The target was actinorhodin polyketide synthase: MSANGVTALSIDDFTRILRESAGQDEGVDLSGDIADVSFTDLGYDSLALLEVAGRITRAYGVTLPDEDLDGAETPRAFVDLVNSSLSGS

The starting antibody Fv, numbered sequentially along each chain, was: VH: QVQLVQSGAEVKKPGASVKVSCKGSGYTSTDHPIHWVRQAPGQRLEWIGEINPKYGTTRYNQKFKGRVTLTVDISASTAYMELSSLRSEDTAVYYCARSGPYSAALRIWGQGTLVTVSS VL: DVVMTQSPLSLPVTPGEPASISCRSSQSLQLSPDINVLNWYLQKPGQSPQLLIYGASNRASGVPDRFSGSGSGTDFTLKISRVEAEDVGVYYCMQTLHYPRTFGQGTKVEIK

This is the structural model for those sequences.
Amino acid sequence: MSANGVTALSIDDFTRILRESAGQDEGVDLSGDIADVSFTDLGYDSLALLEVAGRITRAYGVTLPDEDLDGAETPRAFVDLVNSSLSGS
Amino acid sequence: QVQLVQSGAEVKKPGASVKVSCKGSGYTSTDHPIHWVRQAPGQRLEWIGEINPKYGTTRYNQKFKGRVTLTVDISASTAYMELSSLRSEDTAVYYCARSGPYSAALRIWGQGTLVTVSS
Amino acid sequence: DVVMTQSPLSLPVTPGEPASISCRSSQSLQLSPDINVLNWYLQKPGQSPQLLIYGASNRASGVPDRFSGSGSGTDFTLKISRVEAEDVGVYYCMQTLHYPRTFGQGTKVEIK
Repeated sequence: MSANGVTALSIDDFTRILRESAGQDEGVDLSGDIADVSFTDLGYDSLALLEVAGRITRAYGVTLPDEDLDGAETPRAFVDLVNSSLSGS
Repeated sequence: QVQLVQSGAEVKKPGASVKVSCKGSGYTSTDHPIHWVRQAPGQRLEWIGEINPKYGTTRYNQKFKGRVTLTVDISASTAYMELSSLRSEDTAVYYCARSGPYSAALRIWGQGTLVTVSS
Repeated sequence: DVVMTQSPLSLPVTPGEPASISCRSSQSLQLSPDINVLNWYLQKPGQSPQLLIYGASNRASGVPDRFSGSGSGTDFTLKISRVEAEDVGVYYCMQTLHYPRTFGQGTKVEIK
């Protein structure tokens, strides 16, 4: 638990959110350990990723700069970016 | 600094082909799509297509179906657009541009390549 | 194809005054609640286009805060709160929700 009561995004929670928001049977394979697999390797296109990123940033109250977001190519990188923004605010 | 540097201007006759190159520098990711956009004199911007450099997968504007081929040489960090069966109305400035994986917002643009098609 | 319609097509402005550009799409650009896939570009004279706004309302890195975007669904607006000499050029909206990706006609902004 963070010092300000803000809960960090865990890789497990994000993975669960990914599995929930992928929409069943959209050609995205989220089985196994996906934390370091690129989103494009997982089967995401840019619109699917934008929707997921929007959901997370709204849920956690963060605003992610576009250049930083473009560098978040894996679930782990995205989680790290979100948490970095939370601790900086 | 991320940059896209395009090949120089070309003059072609109707019926010929042109191949425009787009060399990237200052970045290391291969997951960022490269788009091609053209602008005829006095006309709006027109999206031609896109290619994912990592997988070579493409998406084309159907207007150019059968006449455009997008390719990438990963080892040279260079994307190519080839347009065949050129017509005078293909005279335009051709741009390459890069988007990120999270949107097709075109964040980085090449300087443009003028292709003139005249007899 | 999704048709993007900008208004006005020509916009002379006095330096220091606001400017407003409308963009309307023939189909909704709403991907999900609060997400609209609409971008704005500025093409300065003799230059390549540069991204100003993505996702209808988010400023790209390095873009001054006098630029703002708003709108949803089919109606979008770009505003410049105080036009400066460096803002001269042609402004384009672009939709990226539907294939093929399409641009508006452009709005030419000039200082008078």

All structures and binding outcomes were computed predictions, not measurements.

## Heavy-chain P101S

The first mutant changed P to S at heavy-chain position 101, in CDR-H3, where proline rested against target D70. Here the edit raised predicted binding, and the mutant became the current lead. Serine only grazed target S46, L49 and D70, so the gain may have come from relaxing proline's backbone constraint.

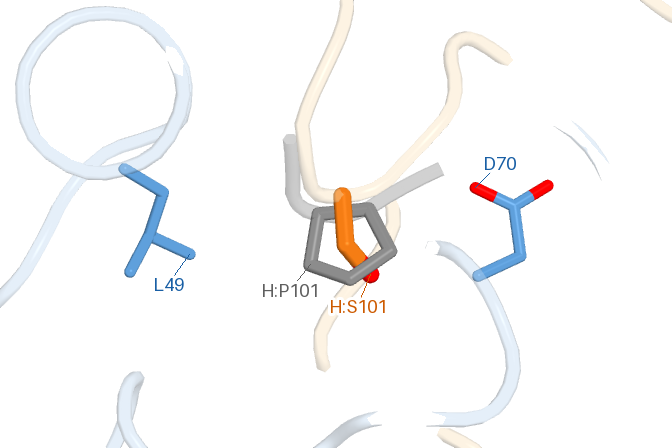
Heavy-chain P to S at position 101, with the old side chain gray, the new one orange, and target L49 and D70 blue. Each close-up shows one of several predicted models, with close polar atoms joined by dashes; the text goes by what most predictions agree on, which may be fewer bonds.

## Light-chain L31S

L to S at light-chain position 31 replaced a CDR-L1 leucine that brushed target L47, L50 and E51. Modelled binding seemed weaker than for the current lead. Serine could not be placed reliably, but even marginal nonpolar cover of the target leucines may have mattered.

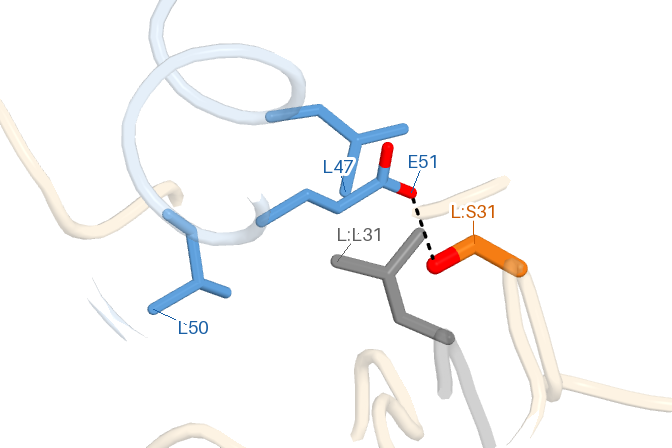
Light-chain L to S at position 31, near target L47, L50 and E51.

## Light-chain L31F

L to F at light-chain position 31 exchanged the same loosely engaged leucine for an aromatic residue. Owing to this edit, the predicted complex weakened. Phenylalanine lay against target L47 and E51, so the contacts did not explain the loss; leucine's shape perhaps fitted better.

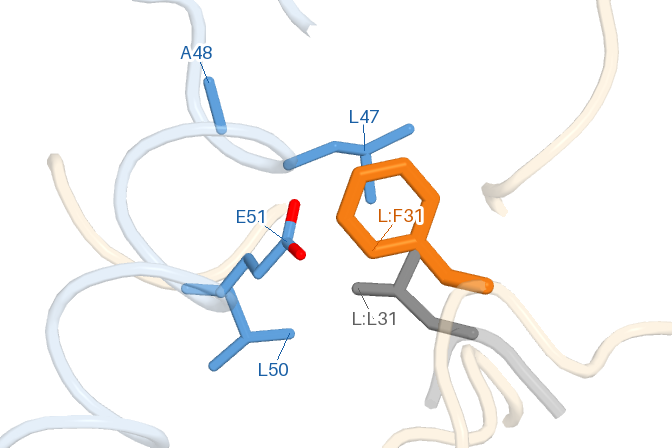
Light-chain L to F at position 31, near target L47, A48, L50 and E51.

## Heavy-chain Y102V

Y to V at heavy-chain position 102 removed a CDR-H3 tyrosine that nestled among target F39, L49, A53, L69 and F78 and hydrogen-bonded to the A72 backbone. For predicted binding, the edit was harmful. Valine's placement was uncertain, but it probably could not fill this hydrophobic pocket, and it lacked the hydroxyl.

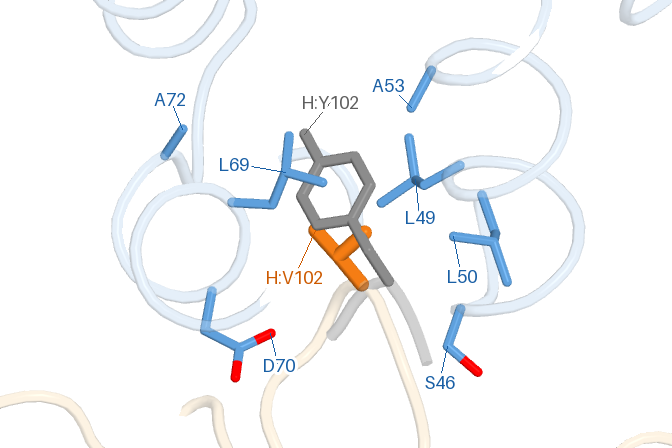
Heavy-chain Y to V at position 102, near target L49, A53, L69 and A72.

## Heavy-chain G100A

G to A at heavy-chain position 100 added a methyl group where CDR-H3 skimmed target S46 and D70. Taken on its own, the edit appeared neutral for computed binding and was not kept. Alanine made the same faint contacts, suggesting room for a methyl but little use for it.

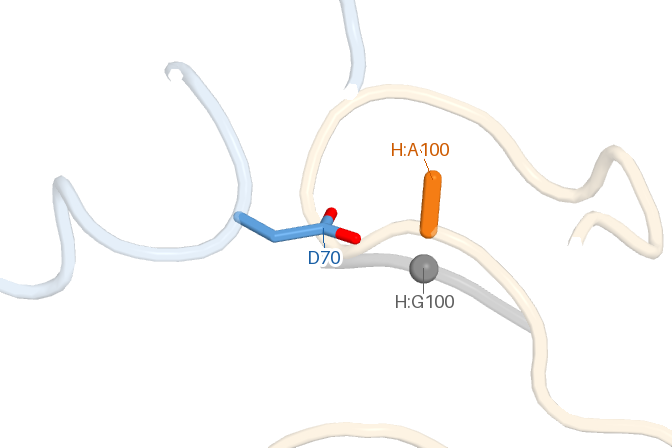
Heavy-chain G to A at position 100, beside target D70.

## Light-chain S61T

S to T at light-chain position 61 altered a CDR-L2 serine hydrogen-bonded to target E67. The threonine form was predicted to grip the target about as tightly, and the current lead stood. The bond persisted, presumably because either hydroxyl could serve the carboxylate.

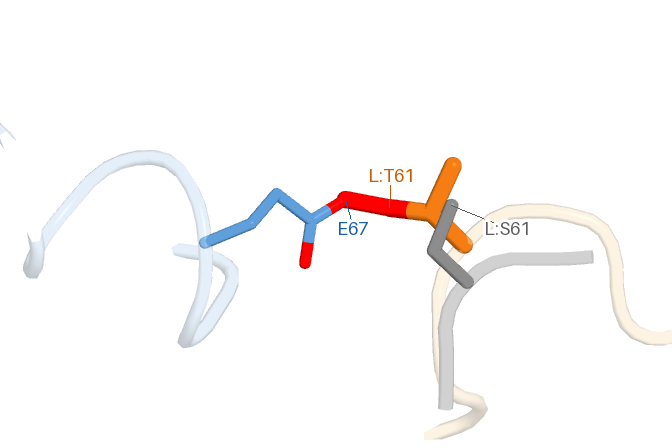
Light-chain S to T at position 61, beside target E67.

## Light-chain I35E

I to E at light-chain position 35 introduced a charge where CDR-L1 leaned on target L50. Here the edit lowered predicted binding. No dependable placement emerged for glutamate, which was probably ill suited to a nonpolar patch next to acidic target E51.

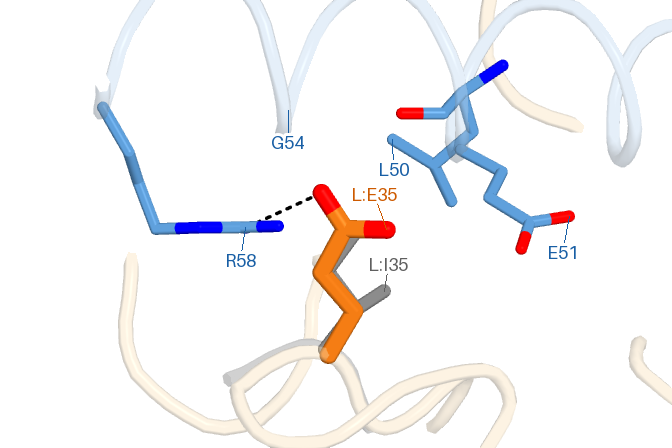
Light-chain I to E at position 35, near target L50, E51, G54 and R58.

## Heavy-chain S29K

S to K at heavy-chain position 29 replaced a CDR-H1 serine hydrogen-bonded to target E73. Computed binding seemed level with the current lead, so serine stayed. Lysine merely brushed E73 without forming a salt bridge, and loose charge attraction may have offset the lost bond.

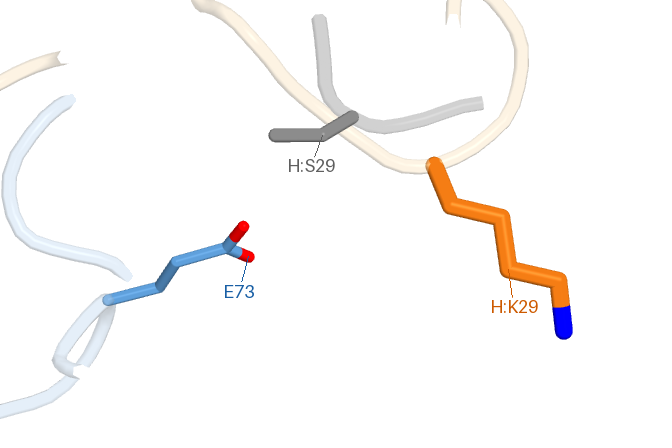
Heavy-chain S to K at position 29, beside target E73.

## Heavy-chain Y102D

Y to D at heavy-chain position 102 again removed the tyrosine that filled the target's hydrophobic pocket and bonded to its A72 backbone. With this edit, the modelled complex weakened greatly. Aspartate's position could not be established, but the cost of burying a charge plausibly compounded the loss of the ring.

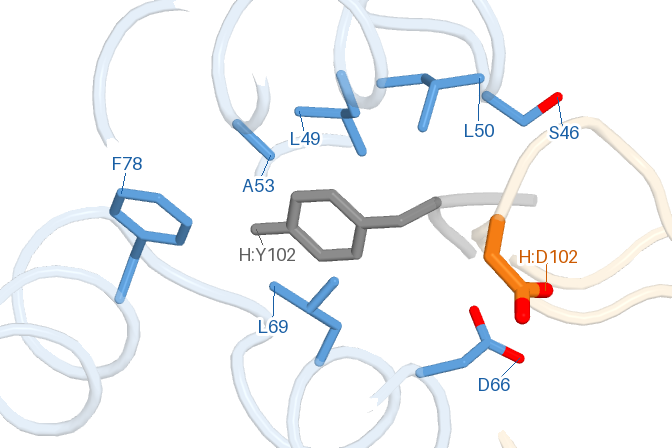
Heavy-chain Y to D at position 102, overlaid on the current lead's pose near target L49, A53, L69 and F78.

## Heavy-chain S99Q

S to Q at heavy-chain position 99 lengthened a CDR-H3 residue that had no consistent target contact. For predicted binding, the edit was highly beneficial, and this mutant became the current lead.

Glutamine hydrogen-bonded to target S46, apparently spanning a gap that serine could not. Light-chain Y54 gained contact with target L50, and light-chain S61 gained hydrogen bonding to target D66. Meanwhile, light-chain Y54 lost its bond to the D66 backbone, and heavy-chain Y102 lost contact with target F39. The benefit may therefore have included a wider resettling of the interface.

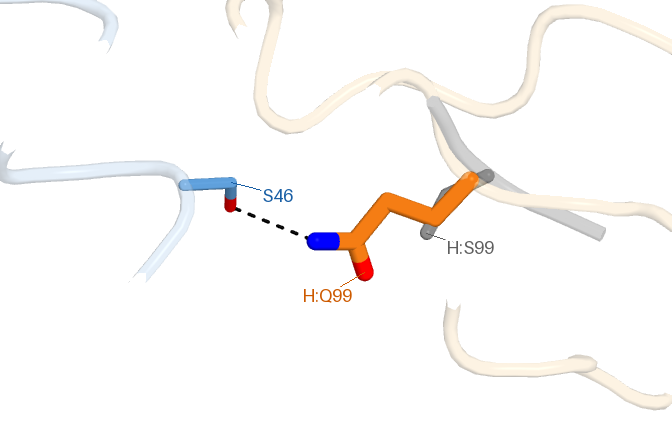
Heavy-chain S to Q at position 99, beside target S46.

## Light-chain V37F

V to F at light-chain position 37 enlarged a CDR-L1 residue seated against target L47. By itself, the edit appeared to disfavor modelled binding strongly. The ring had no trustworthy placement, and was possibly too bulky for a space that accommodated valine.

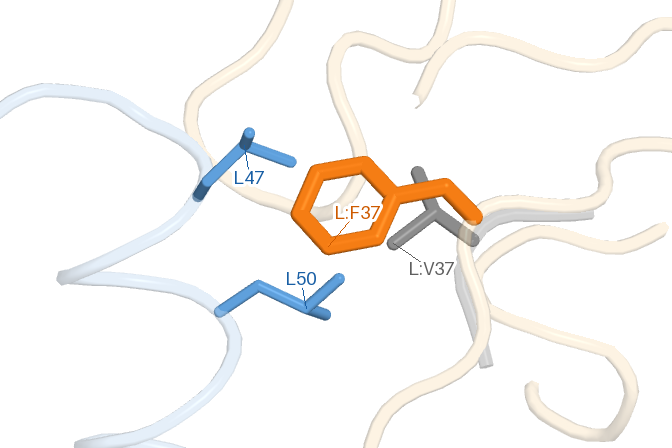
Light-chain V to F at position 37, overlaid on the current lead's pose near target L47 and L50.

## Heavy-chain D31R

D to R at heavy-chain position 31 reversed the charge of a CDR-H1 residue that touched and hydrogen-bonded to target T40. The arginine form was expected to hold the target about as tightly and was not adopted. Arginine still touched T40, without the hydrogen bond, and formed a salt bridge with target E73, while heavy-chain R98 gained one with target D70. The lost bond and the cost of desolvating charges may have cancelled these gains.

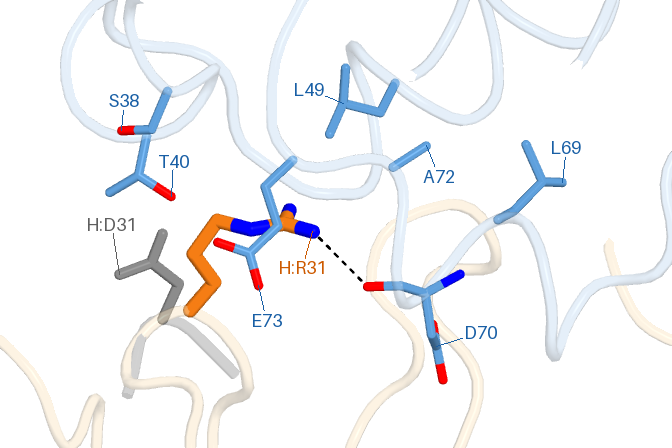
Heavy-chain D to R at position 31, near target T40, D70 and E73.

## Light-chain D34W

D to W at light-chain position 34 replaced a CDR-L1 aspartate salt-bridged to target R58. Here the edit kept predicted binding steady, and aspartate stayed. Tryptophan lay against R58, suggesting that aromatic contact could substitute for the ion pair.

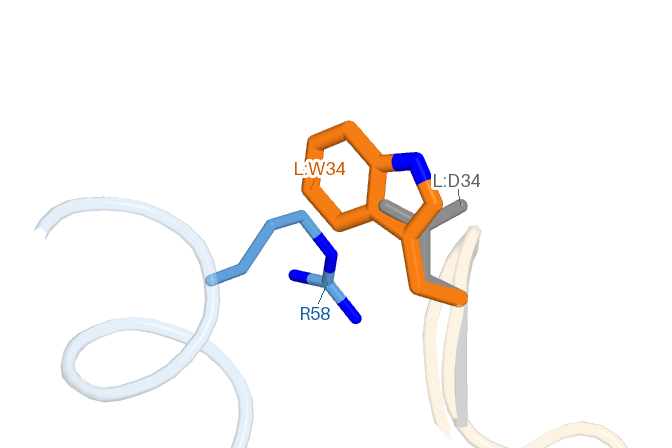
Light-chain D to W at position 34, beside target R58.

## Heavy-chain S101L

S to L at heavy-chain position 101 replaced the serine introduced earlier, whose backbone by then hydrogen-bonded to target D70. Modelled binding seemed stronger than for the current lead, which this mutant replaced.

Leucine kept the backbone bond and settled against target L49, D70 and E73. Hydrogen bonds also appeared from heavy-chain H32 to the target D70 backbone and from heavy-chain K54 to target S38. Leucine probably combined the free backbone amide that proline lacked with more packing surface than serine offered.

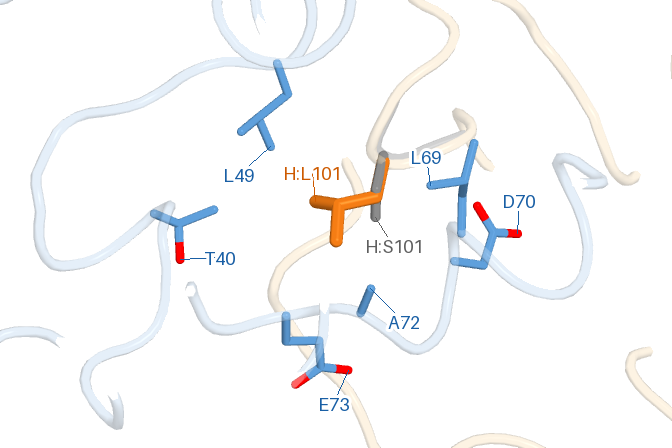
Heavy-chain S to L at position 101, near target L49, D70 and E73.

## Light-chain V37W

V to W at light-chain position 37 put an indole where valine met target L47. Owing to this edit, the predicted complex weakened sharply. Tryptophan contacted target S46 and L47, but light-chain S32 lost its hydrogen bond to target E51. Close packing also lapsed between light-chain D34 and target R58, and between heavy-chain L101 and target D70. As with phenylalanine, excess bulk was the likely cause, perhaps displacing CDR-L1.

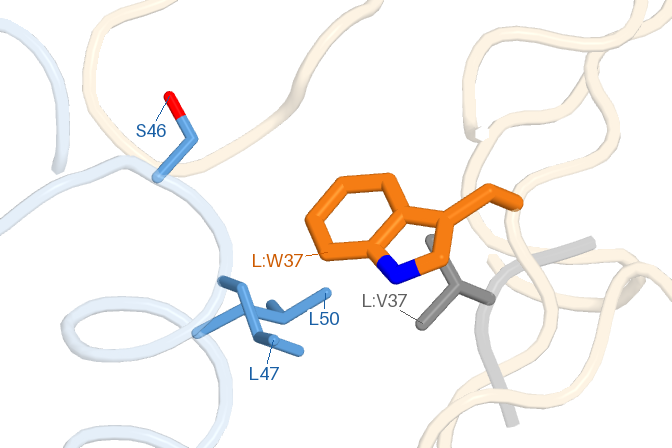
Light-chain V to W at position 37, near target S46, L47 and L50.

## Light-chain D34S

D to S at light-chain position 34 removed the charge paired with target R58. For computed binding, the edit was inconsequential, and it was not kept. Serine hydrogen-bonded to R58, while heavy-chain L101 eased away from target D70. The salt bridge again seemed replaceable by another kind of contact.

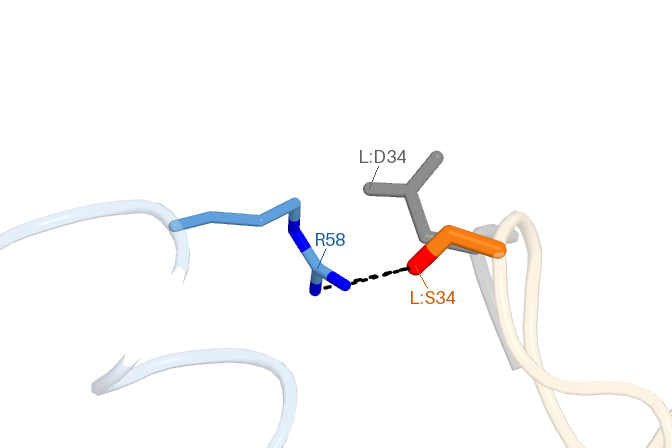
Light-chain D to S at position 34, beside target R58.

## Light-chain I35V

I to V at light-chain position 35 trimmed a side chain then resting on target L50 and E51. Taken alone, the edit appeared neutral for predicted binding, and isoleucine stayed. Valine preserved those contacts, although heavy-chain L101 again lost its packing against target D70. Nonpolar character apparently mattered more than exact length.

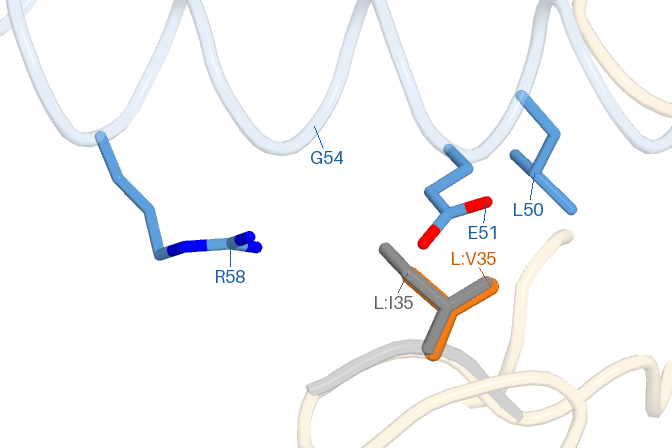
Light-chain I to V at position 35, near target L50, E51, G54 and R58.

## The final design

The best design carried the heavy-chain edits S to Q at position 99 and P to L at position 101, the latter by way of serine. It was predicted to bind far better than the start, with a confidently modelled interface.

Its sequence was: VH: QVQLVQSGAEVKKPGASVKVSCKGSGYTSTDHPIHWVRQAPGQRLEWIGEINPKYGTTRYNQKFKGRVTLTVDISASTAYMELSSLRSEDTAVYYCARQGLYSAALRIWGQGTLVTVSS VL: DVVMTQSPLSLPVTPGEPASISCRSSQSLQLSPDINVLNWYLQKPGQSPQLLIYGASNRASGVPDRFSGSGSGTDFTLKISRVEAEDVGVYYCMQTLHYPRTFGQGTKVEIK

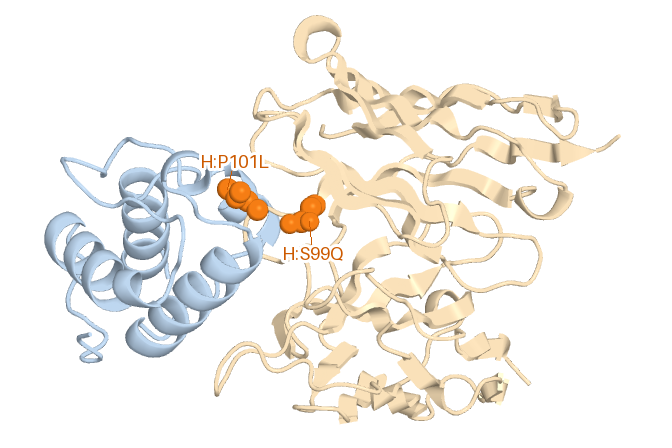
The whole final complex, with the target pale blue, the binder pale orange, and side chains differing from the start as orange spheres.

## What the target favored

The predictions favored an interface centred on heavy-chain CDR-H3: glutamine at 99 to reach target S46, leucine at 101 to cover target L49 while its backbone bonded to D70, and tyrosine at 102 to fill the hydrophobic pocket. In the light chain, they favored modest aliphatic residues over target L47 and L50, namely leucine at 31, isoleucine or valine at 35, and valine at 37.

Polar contacts surrounded this core, including untested salt bridges from heavy-chain K54 to target D41 and from heavy-chain R107 to target D66 and D70. Heavy-chain positions 29, 31 and 100 and light-chain positions 34 and 61 accepted the replacements tried without predicted gain. The predictions disfavored proline at heavy-chain 101, valine at heavy-chain 102, serine or phenylalanine at light-chain 31, and glutamate at light-chain 35. They weighed most heavily against aspartate at heavy-chain 102 and aromatic bulk at light-chain 37.